# Reshaping a minibinder against a Tilletia barrel protein

The target is a stress-response A/B barrel domain-containing protein from the fungus Tilletia, possibly just one domain of it. Its binding site combines a helical stretch, carrying both charged and hydrophobic side chains, with neighbouring strands.

Target sequence: MVFIHVVLVKVKPEVASSKLDEFIAHVDSLKSLDVVKEKCTAVGHGPPVIADRAQGFDYGLYTHFNSRADYEVYRDDPAHRDFVRTILAPNTDSVLAYDFDNP

Starting minibinder, 93 residues: SEAAARAQAESLARMLRIFKEAHGLPDSPDFTRRFDRAVGEVAEYVFRNPGATTAEEIEVVERALGEVARQSSGEDRRLVERFLRSVPSIMNA

Modelled complex:
């Protein structure tokens, strides 16, 4: 059983225009977290391939886990909380989290 | 440690103030005072409970800012209630 965690964001215009590469590098740094190495079975991120269908979301991130419990360990991990509070929150206008099981 | 607990409390307080700005909550002096008081209550909880889960932190945010909503009327109340609906998505990201 795989737990799929999808996050879509609308990046702030000022970040998109002048700090996008820095933002992407910070998102990519999730791969370096111990909790991600230990709990995630896949991690990826990128902009929409077909922007017209994306309803204004302009960046996405996914993390896969063997279980919901492993996702909850990731969710509560201090390094992940720091990422949310210092990278996502200040750089985005909107965050959509979408979770589902993939048996 | 006490320093780590203080850092966690300050980090969440800062995030809530960023969300206030991003979600266009009122910036009148009276509303700001009530919002800051609620943020202080959340920060105190986090400082005293360094092992709290994200779900437990969301509950405290909802309780403290829910009181701000109940003390507000009209558009102010509507804005706080809308803000509260977005909190779980951001905090669970």
């Amino acid at each position: 059983m795989v737990f799929i965690h999808v996050v879509l964001v609308k990046v702030k215009p000022e970040v998109a225009s002048s700090k996008l590469d820095e933002f992407i590098a910070h998102v990519d740094s999730l791969k370096s977290l111990d909790v991600v190495k230990e709990k995630c079975t896949a991690v990826g991120h990128g902009p929409p391939v077909i922007a017209d269908r994306a309803q204004g979301f302009d960046y996405g991130l996914y993390t896969h886990f063997n279980s919901r419990a492993d996702y909850e360990v990731y969710r509560d991990d201090p390094a992940h909380r720091d990422f949310v509070r210092t990278i996502l929150a200040p750089n985005t206008d909107s965050v959509l989290a979408y979770d589902f099981d993939n048996p | 440690s006490e320093a780590a607990a203080r850092a966690q409390a300050e980090s969440l307080a800062r995030m809530l103030r960023i969300f206030k700005e991003a979600h266009g909550l009122p910036d009148s002096p009276d509303f700001t005072r009530r919002f800051d008081r609620a943020v202080g209550e959340v920060a105190e909880y986090v400082f005293r409970n360094p092992g709290a889960t994200t779900a437990e932190e969301i509950e405290v945010v909802e309780r403290a800012l829910g009181e701000v909503a109940r003390q507000s009327s009209g558009e102010d109340r509507r804005l706080v209630e809308r803000f509260l609906r977005s909190v779980p998505s951001i905090m669970n990201a």

Every structure and binding effect here is a prediction model's informed guess, not a measurement.

At the start, the binder's helix 1 lies against target R85, A89 and P90. Helix 3 meets target R75, D76, R81 and R85, while helix 4 and the tail reach target V95, Y71, H5 and V7. Each step makes two mutations in the running best, and they carry forward only if predicted binding improves.

## Step 1: A52W and S89Y

With A52W and S89Y on the binder, predicted affinity falls far below the start. Binder A52 originally hydrogen-bonds through its backbone to target R81, and S89 grazes target V95, L96 and A97. The variant has no reliable pose. Two large rings may crowd the interface, but their effects cannot be separated.

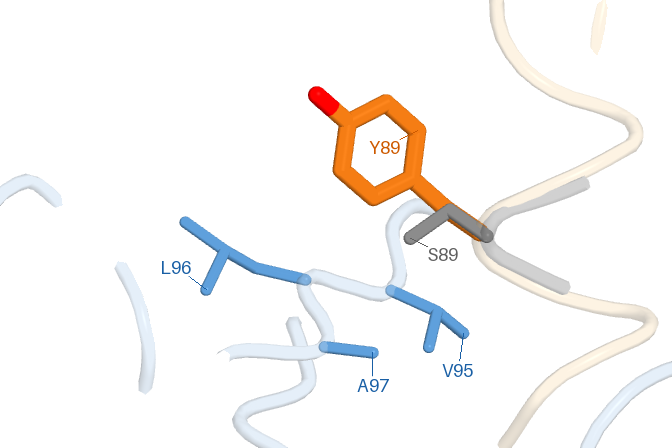
S89Y beside target V95, L96 and A97, with the old side chain gray, the new one orange and target residues blue. Throughout, dashed lines are the polar contacts of just the one model drawn; the text counts only contacts that most of the models share.

## Step 2: L12E and A93E

From what the model predicts, L12E with A93E likely diminishes binding greatly. Binder L12 normally rests on target R85 and A93 on target V7, but the complex now becomes uncertain. Placing a charge beside that hydrophobic valine is a plausible cost.

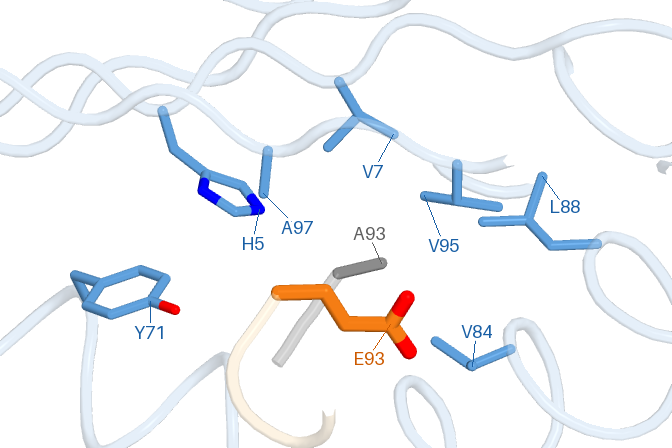
A93E among target H5, V7, V84, L88 and V95.

## Step 3: S11D and A93V

The way I read the prediction, S11D with A93V is a large loss. Binder S11 only brushes target R85, whereas the A93 backbone hydrogen-bonds to target H5 and H80. Branched valine might disturb that fit, though no dependable pose is available to check.

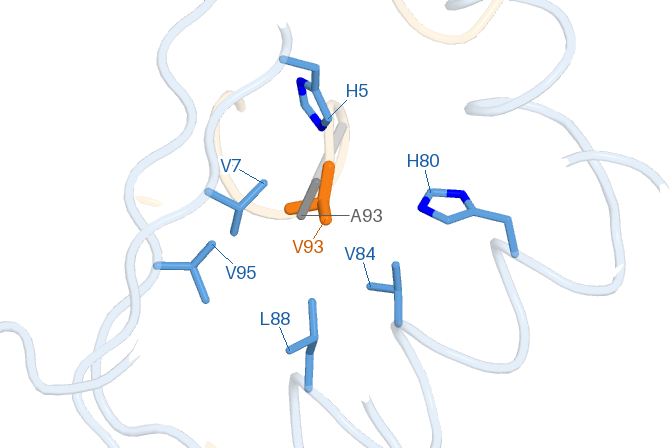
A93V near target H5, V7 and H80.

## Step 4: L12F and I18Q

Given L12F and I18Q, the binder is expected to bind worse. The original side chains lean on target R85 and P90 respectively, and the model cannot place the variant with confidence. Polar glutamine may be a poor partner for proline's nonpolar ring.

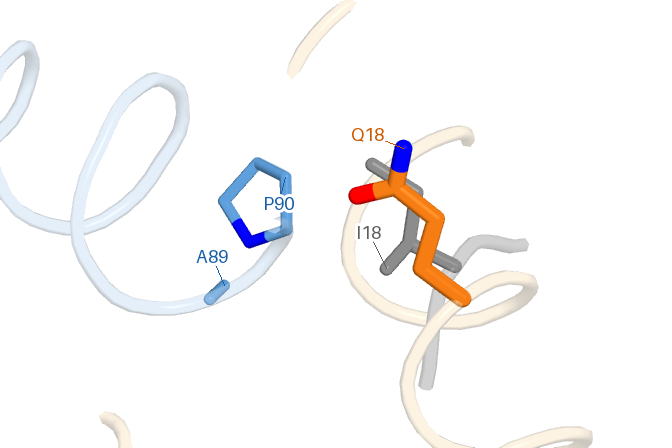
I18Q next to target A89 and P90.

## Step 5: S11Q and A93N

With S11Q and A93N, the binder is predicted to grip worse. Its Q11 hydrogen-bonds to target D82, and N93 keeps the backbone bonds while reaching target V84, L88 and V95. However, binder I90 loses target V95. More contact need not help, perhaps because a polar amide now sits among hydrophobic groups.

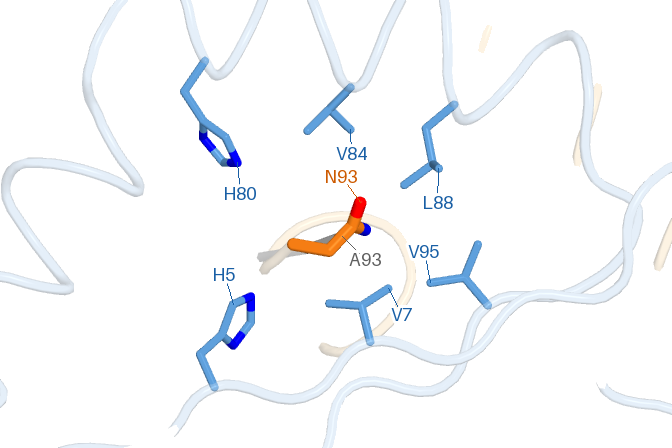
A93N amid target V7, V84, L88 and V95.

## Step 6: M15E and A52E

Under M15E and A52E, computed affinity goes down. Binder M15 ordinarily lies across target R85 and A89, and A52 bonds to target R81. Acids near arginines sound attractive, yet no convincing pose emerges. Losing methionine's hydrophobic packing may outweigh any attraction.

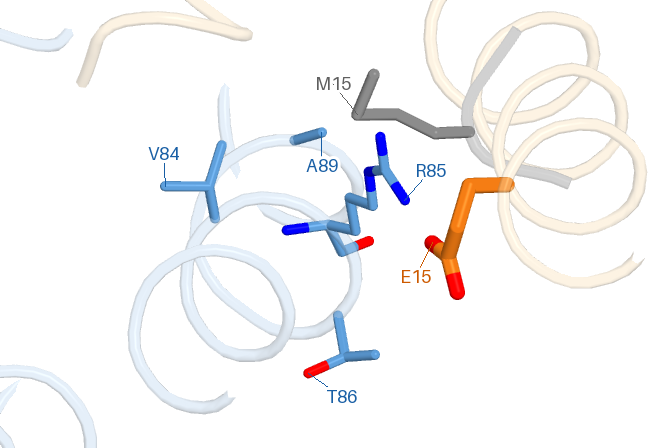
M15E alongside target V84, R85, T86 and A89.

## Step 7: L12Q and E57G

The variant carrying L12Q and E57G has sharply decreased predicted affinity. It gives up a leucine against target R85 and salt bridges to target R81 and R85, and its placement is unresolved. Flexible glycine could also destabilize helix 3.

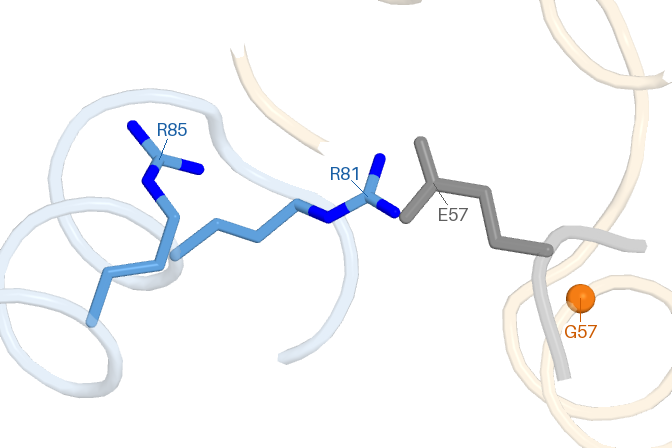
E57G opposite target R81 and R85.

## Step 8: S11E and T54W

The model predicts that S11E with T54W diminishes binding. Binder E11 gains a salt bridge to target R81, but W54 merely rests on target R75 and R81. Threonine's hydrogen bonds to target R75, D76 and R81 vanish, which probably costs more than the bridge repays.

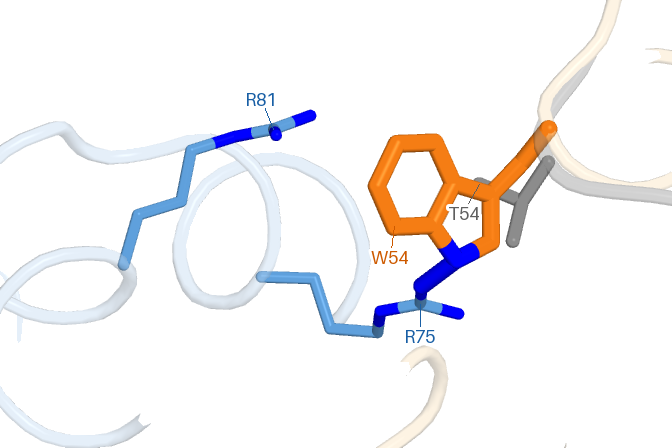
T54W by target R75 and R81, with the old binder laid onto the new pose.

## Step 9: Q8N and I90L

As I see it, Q8N with I90L is a predicted gain. Binder N8 turns a glancing contact with target R85 into a hydrogen bond. Binder position 90 shifts from target V95 to V84, L88 and A89, a hydrophobic patch that leucine's shape may suit better. Either could be responsible, and both enter the running best.

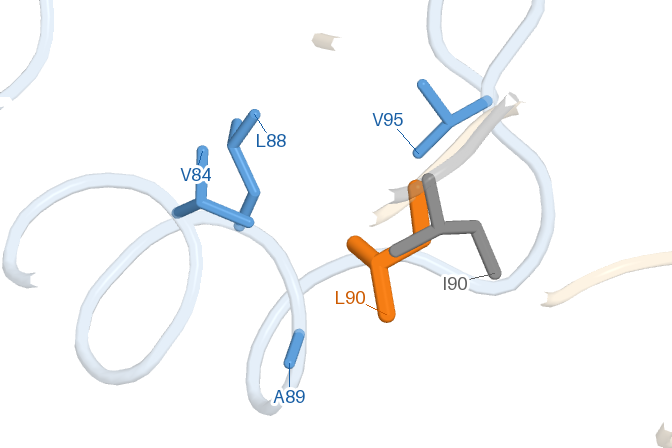
I90L among target V84, L88, A89 and V95.

## Step 10: L16F and T54S

If the binder receives L16F and T54S, it is expected to bind far worse. Its position 16 has no lasting target contact either way. Binder S54 still touches target R75 but loses the bonds to target D76. Threonine's methyl may orient its hydroxyl, or phenylalanine may shift the binder's helices.

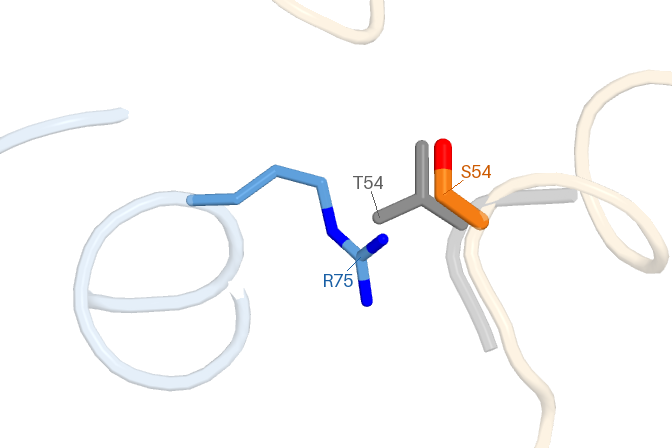
T54S by target R75, with the old binder laid onto the new pose.

## Step 11: S86N and P88V

With S86N and P88V, the modelled grip is far better. Neither original residue holds the target, but binder N86 now hydrogen-bonds to target S94, and binder H23 reaches the backbone of target D93. Binder V88 makes no consistent contact, though removing proline may steady helix 4. Both mutations carry forward.

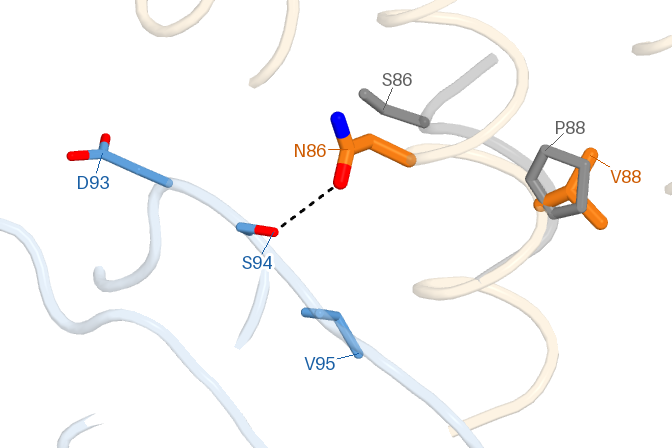
S86N and P88V with target D93, S94 and V95.

## Step 12: I18F and L90S

Under I18F and L90S, predicted affinity drops steeply. Binder F18 keeps the contact with target P90, but S90 abandons target V84, L88 and A89, retaining only V95. Small, polar serine probably leaves this hydrophobic patch poorly covered.

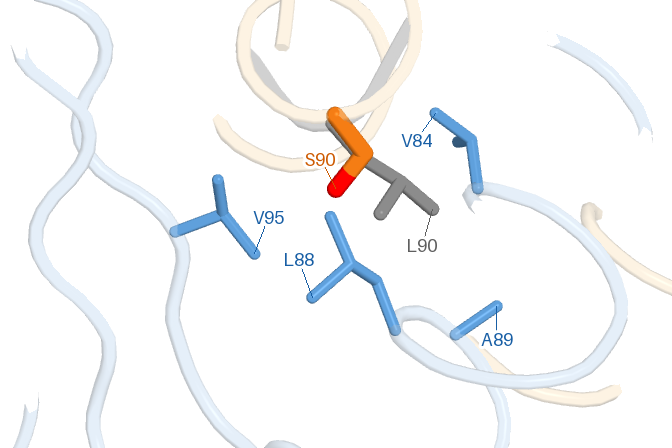
L90S facing target V84, L88, A89 and V95.

## Step 13: H23F and L90F

For the H23F and L90F variant, computed affinity decreases relative to the running best. Binder F23 cannot make histidine's hydrogen bond to target D93. Binder F90 stays on the patch but trades target V84 for S94, suggesting that shape matters alongside hydrophobicity.

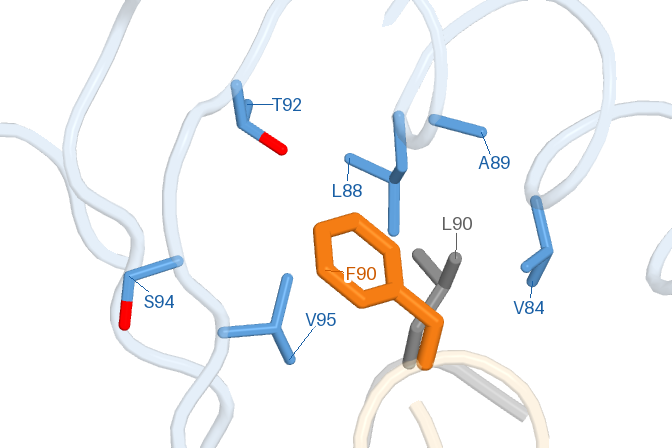
L90F near target V84, L88, A89, S94 and V95.

## Step 14: L12P and A52L

According to the model, L12P with A52L is expected to weaken binding. Both positions keep their contacts, with target R85 and R81 respectively, but binder N8 loses its hydrogen bond to target R85. Proline may distort helix 1 enough to explain this.

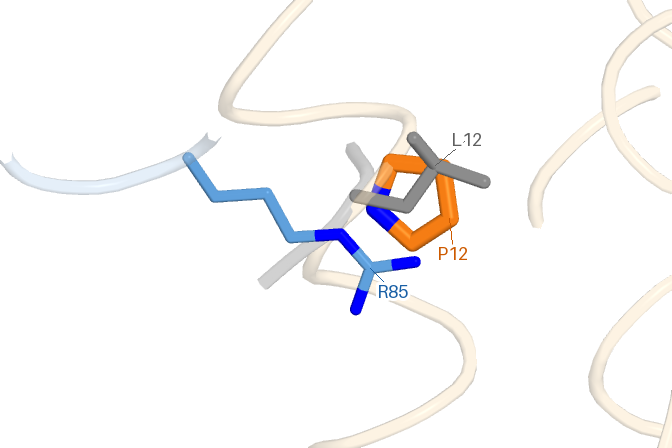
L12P beside target R85.

## Step 15: F19S and A52F

I read F19S with A52F as roughly a non-event for predicted binding. Binder S19 surrenders most of the packing against target A89 and D93, while F52 preserves the backbone bond to target R81. Binder M15 picks up target A89, possibly compensating. Neither mutation is kept.

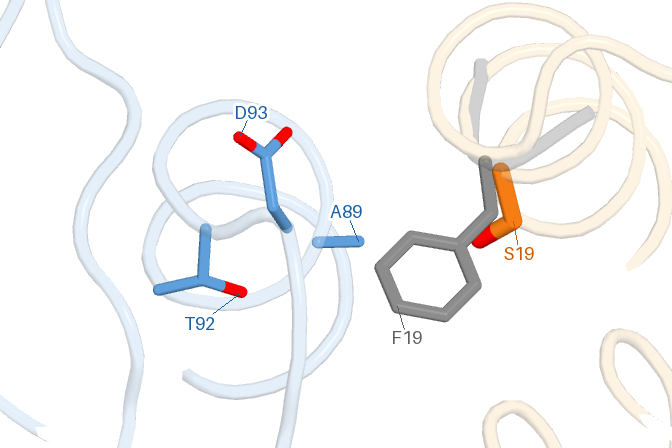
F19S near target A89, T92 and D93.

## Step 16: E57L and L65M

Given E57L and L65M, the binder is predicted to bind better. Its L57 forfeits the salt bridges to target R81 and R85, and position 65 has no regular target contact before or after. Binder S11 gains a hydrogen bond to target R85, but the contacts hardly explain the result. Both mutations join the running best.

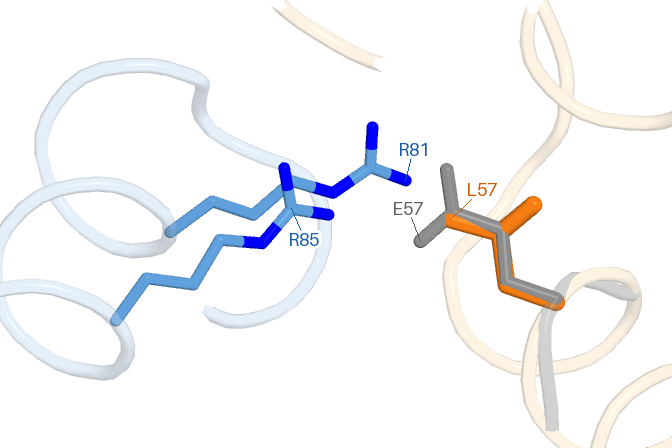
E57L across from target R81 and R85.

## Step 17: A52V and M91V

With A52V and M91V, the binder is expected to grip far worse. Its position 52 keeps the backbone bond to target R81, and 91 still only skims target R75. Binder L90 loses target V95, but the size of the drop remains unexplained.

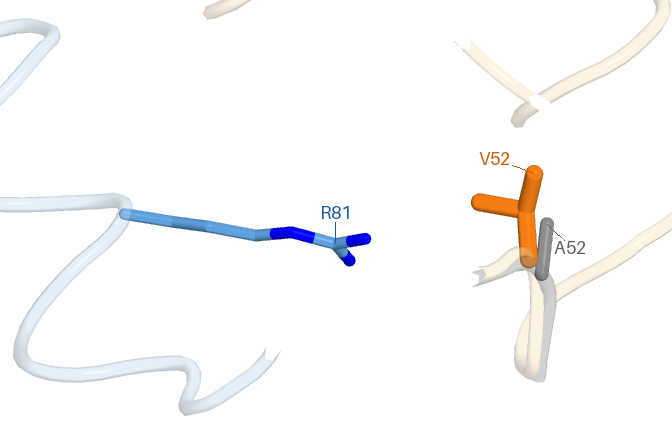
A52V next to target R81.

## Step 18: S89E and L90S

Under S89E and L90S, modelled affinity declines. Binder position 89 moves its hydrogen bond from the backbone of target V95 to that of A97, and S90 scarcely reaches the hydrophobic patch. Binder H23 and N86 also lose their bonds, suggesting a wider loosening.

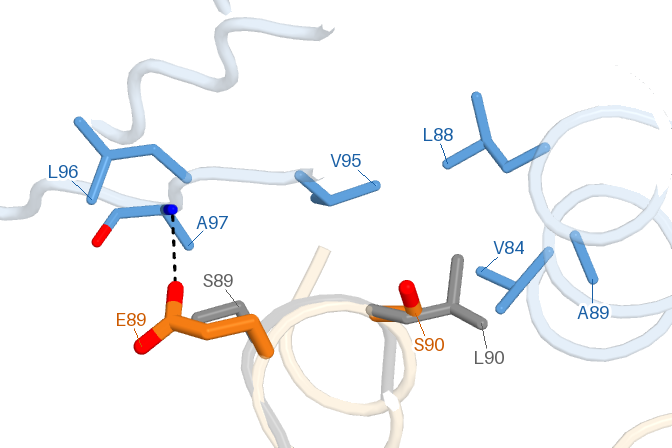
L90S and S89E with target V84, L88, V95 and A97.

## Step 19: L90V and A93I

With L90V and A93I on the binder, predicted affinity is greatly decreased. Binder I93 adds contacts with target V84 and V95, but the shorter V90 largely withdraws from the patch, and binder H23 and N86 lose their bonds. Extra bulk at the tail apparently cannot replace leucine's reach.

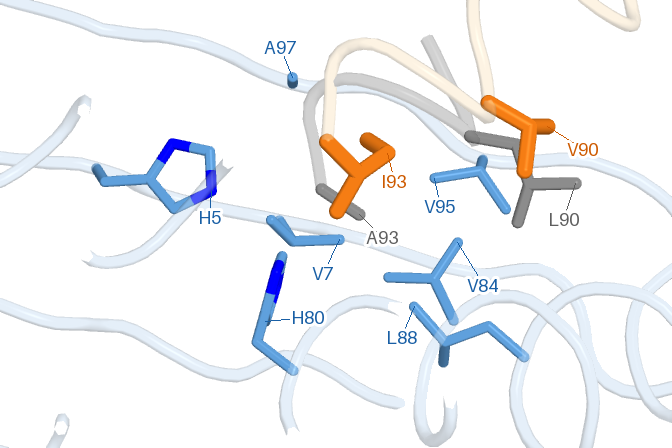
A93I and L90V among target H5, V7, V84, L88 and V95.

## What this target wants

The best design comes from step 16 and carries Q8N, E57L, L65M, S86N, P88V and I90L. It is predicted to bind far better than the start, with a confidently modelled interface.

Final sequence: SEAAARANAESLARMLRIFKEAHGLPDSPDFTRRFDRAVGEVAEYVFRNPGATTAELIEVVERAMGEVARQSSGEDRRLVERFLRNVVSLMNA

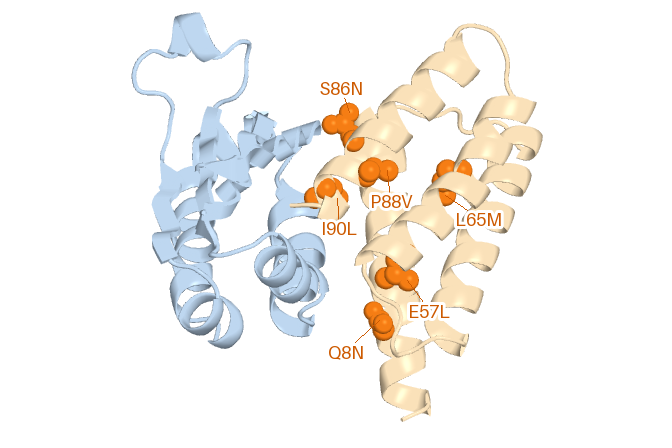
The final complex, with the target pale blue, the binder pale orange and side chains that differ from the start as orange spheres.

Because the mutations come in pairs, preferences at single positions are inferences. The predictions favor leucine at binder position 90, covering target V84, L88, A89 and V95. Nearby, they favor polar binder side chains: H23 bonding to target D93, N86 to target S94 and V95, and S89 to target V95.

On the charged side, they favor threonine at binder position 54 for hydrogen bonds to target R75, D76 and R81. Target R85 is met by hydrogen bonds from binder N8 and S11 and hydrophobic packing from L12 and M15. The salt bridges from binder E57 appear dispensable.

At the tail, the predictions favor a small alanine against target H5 and V7, as every variant enlarging binder A93 fares worse. They also argue against proline at binder helix positions 12 and 88, replacing T54, and putting anything smaller or bulkier than leucine at position 90.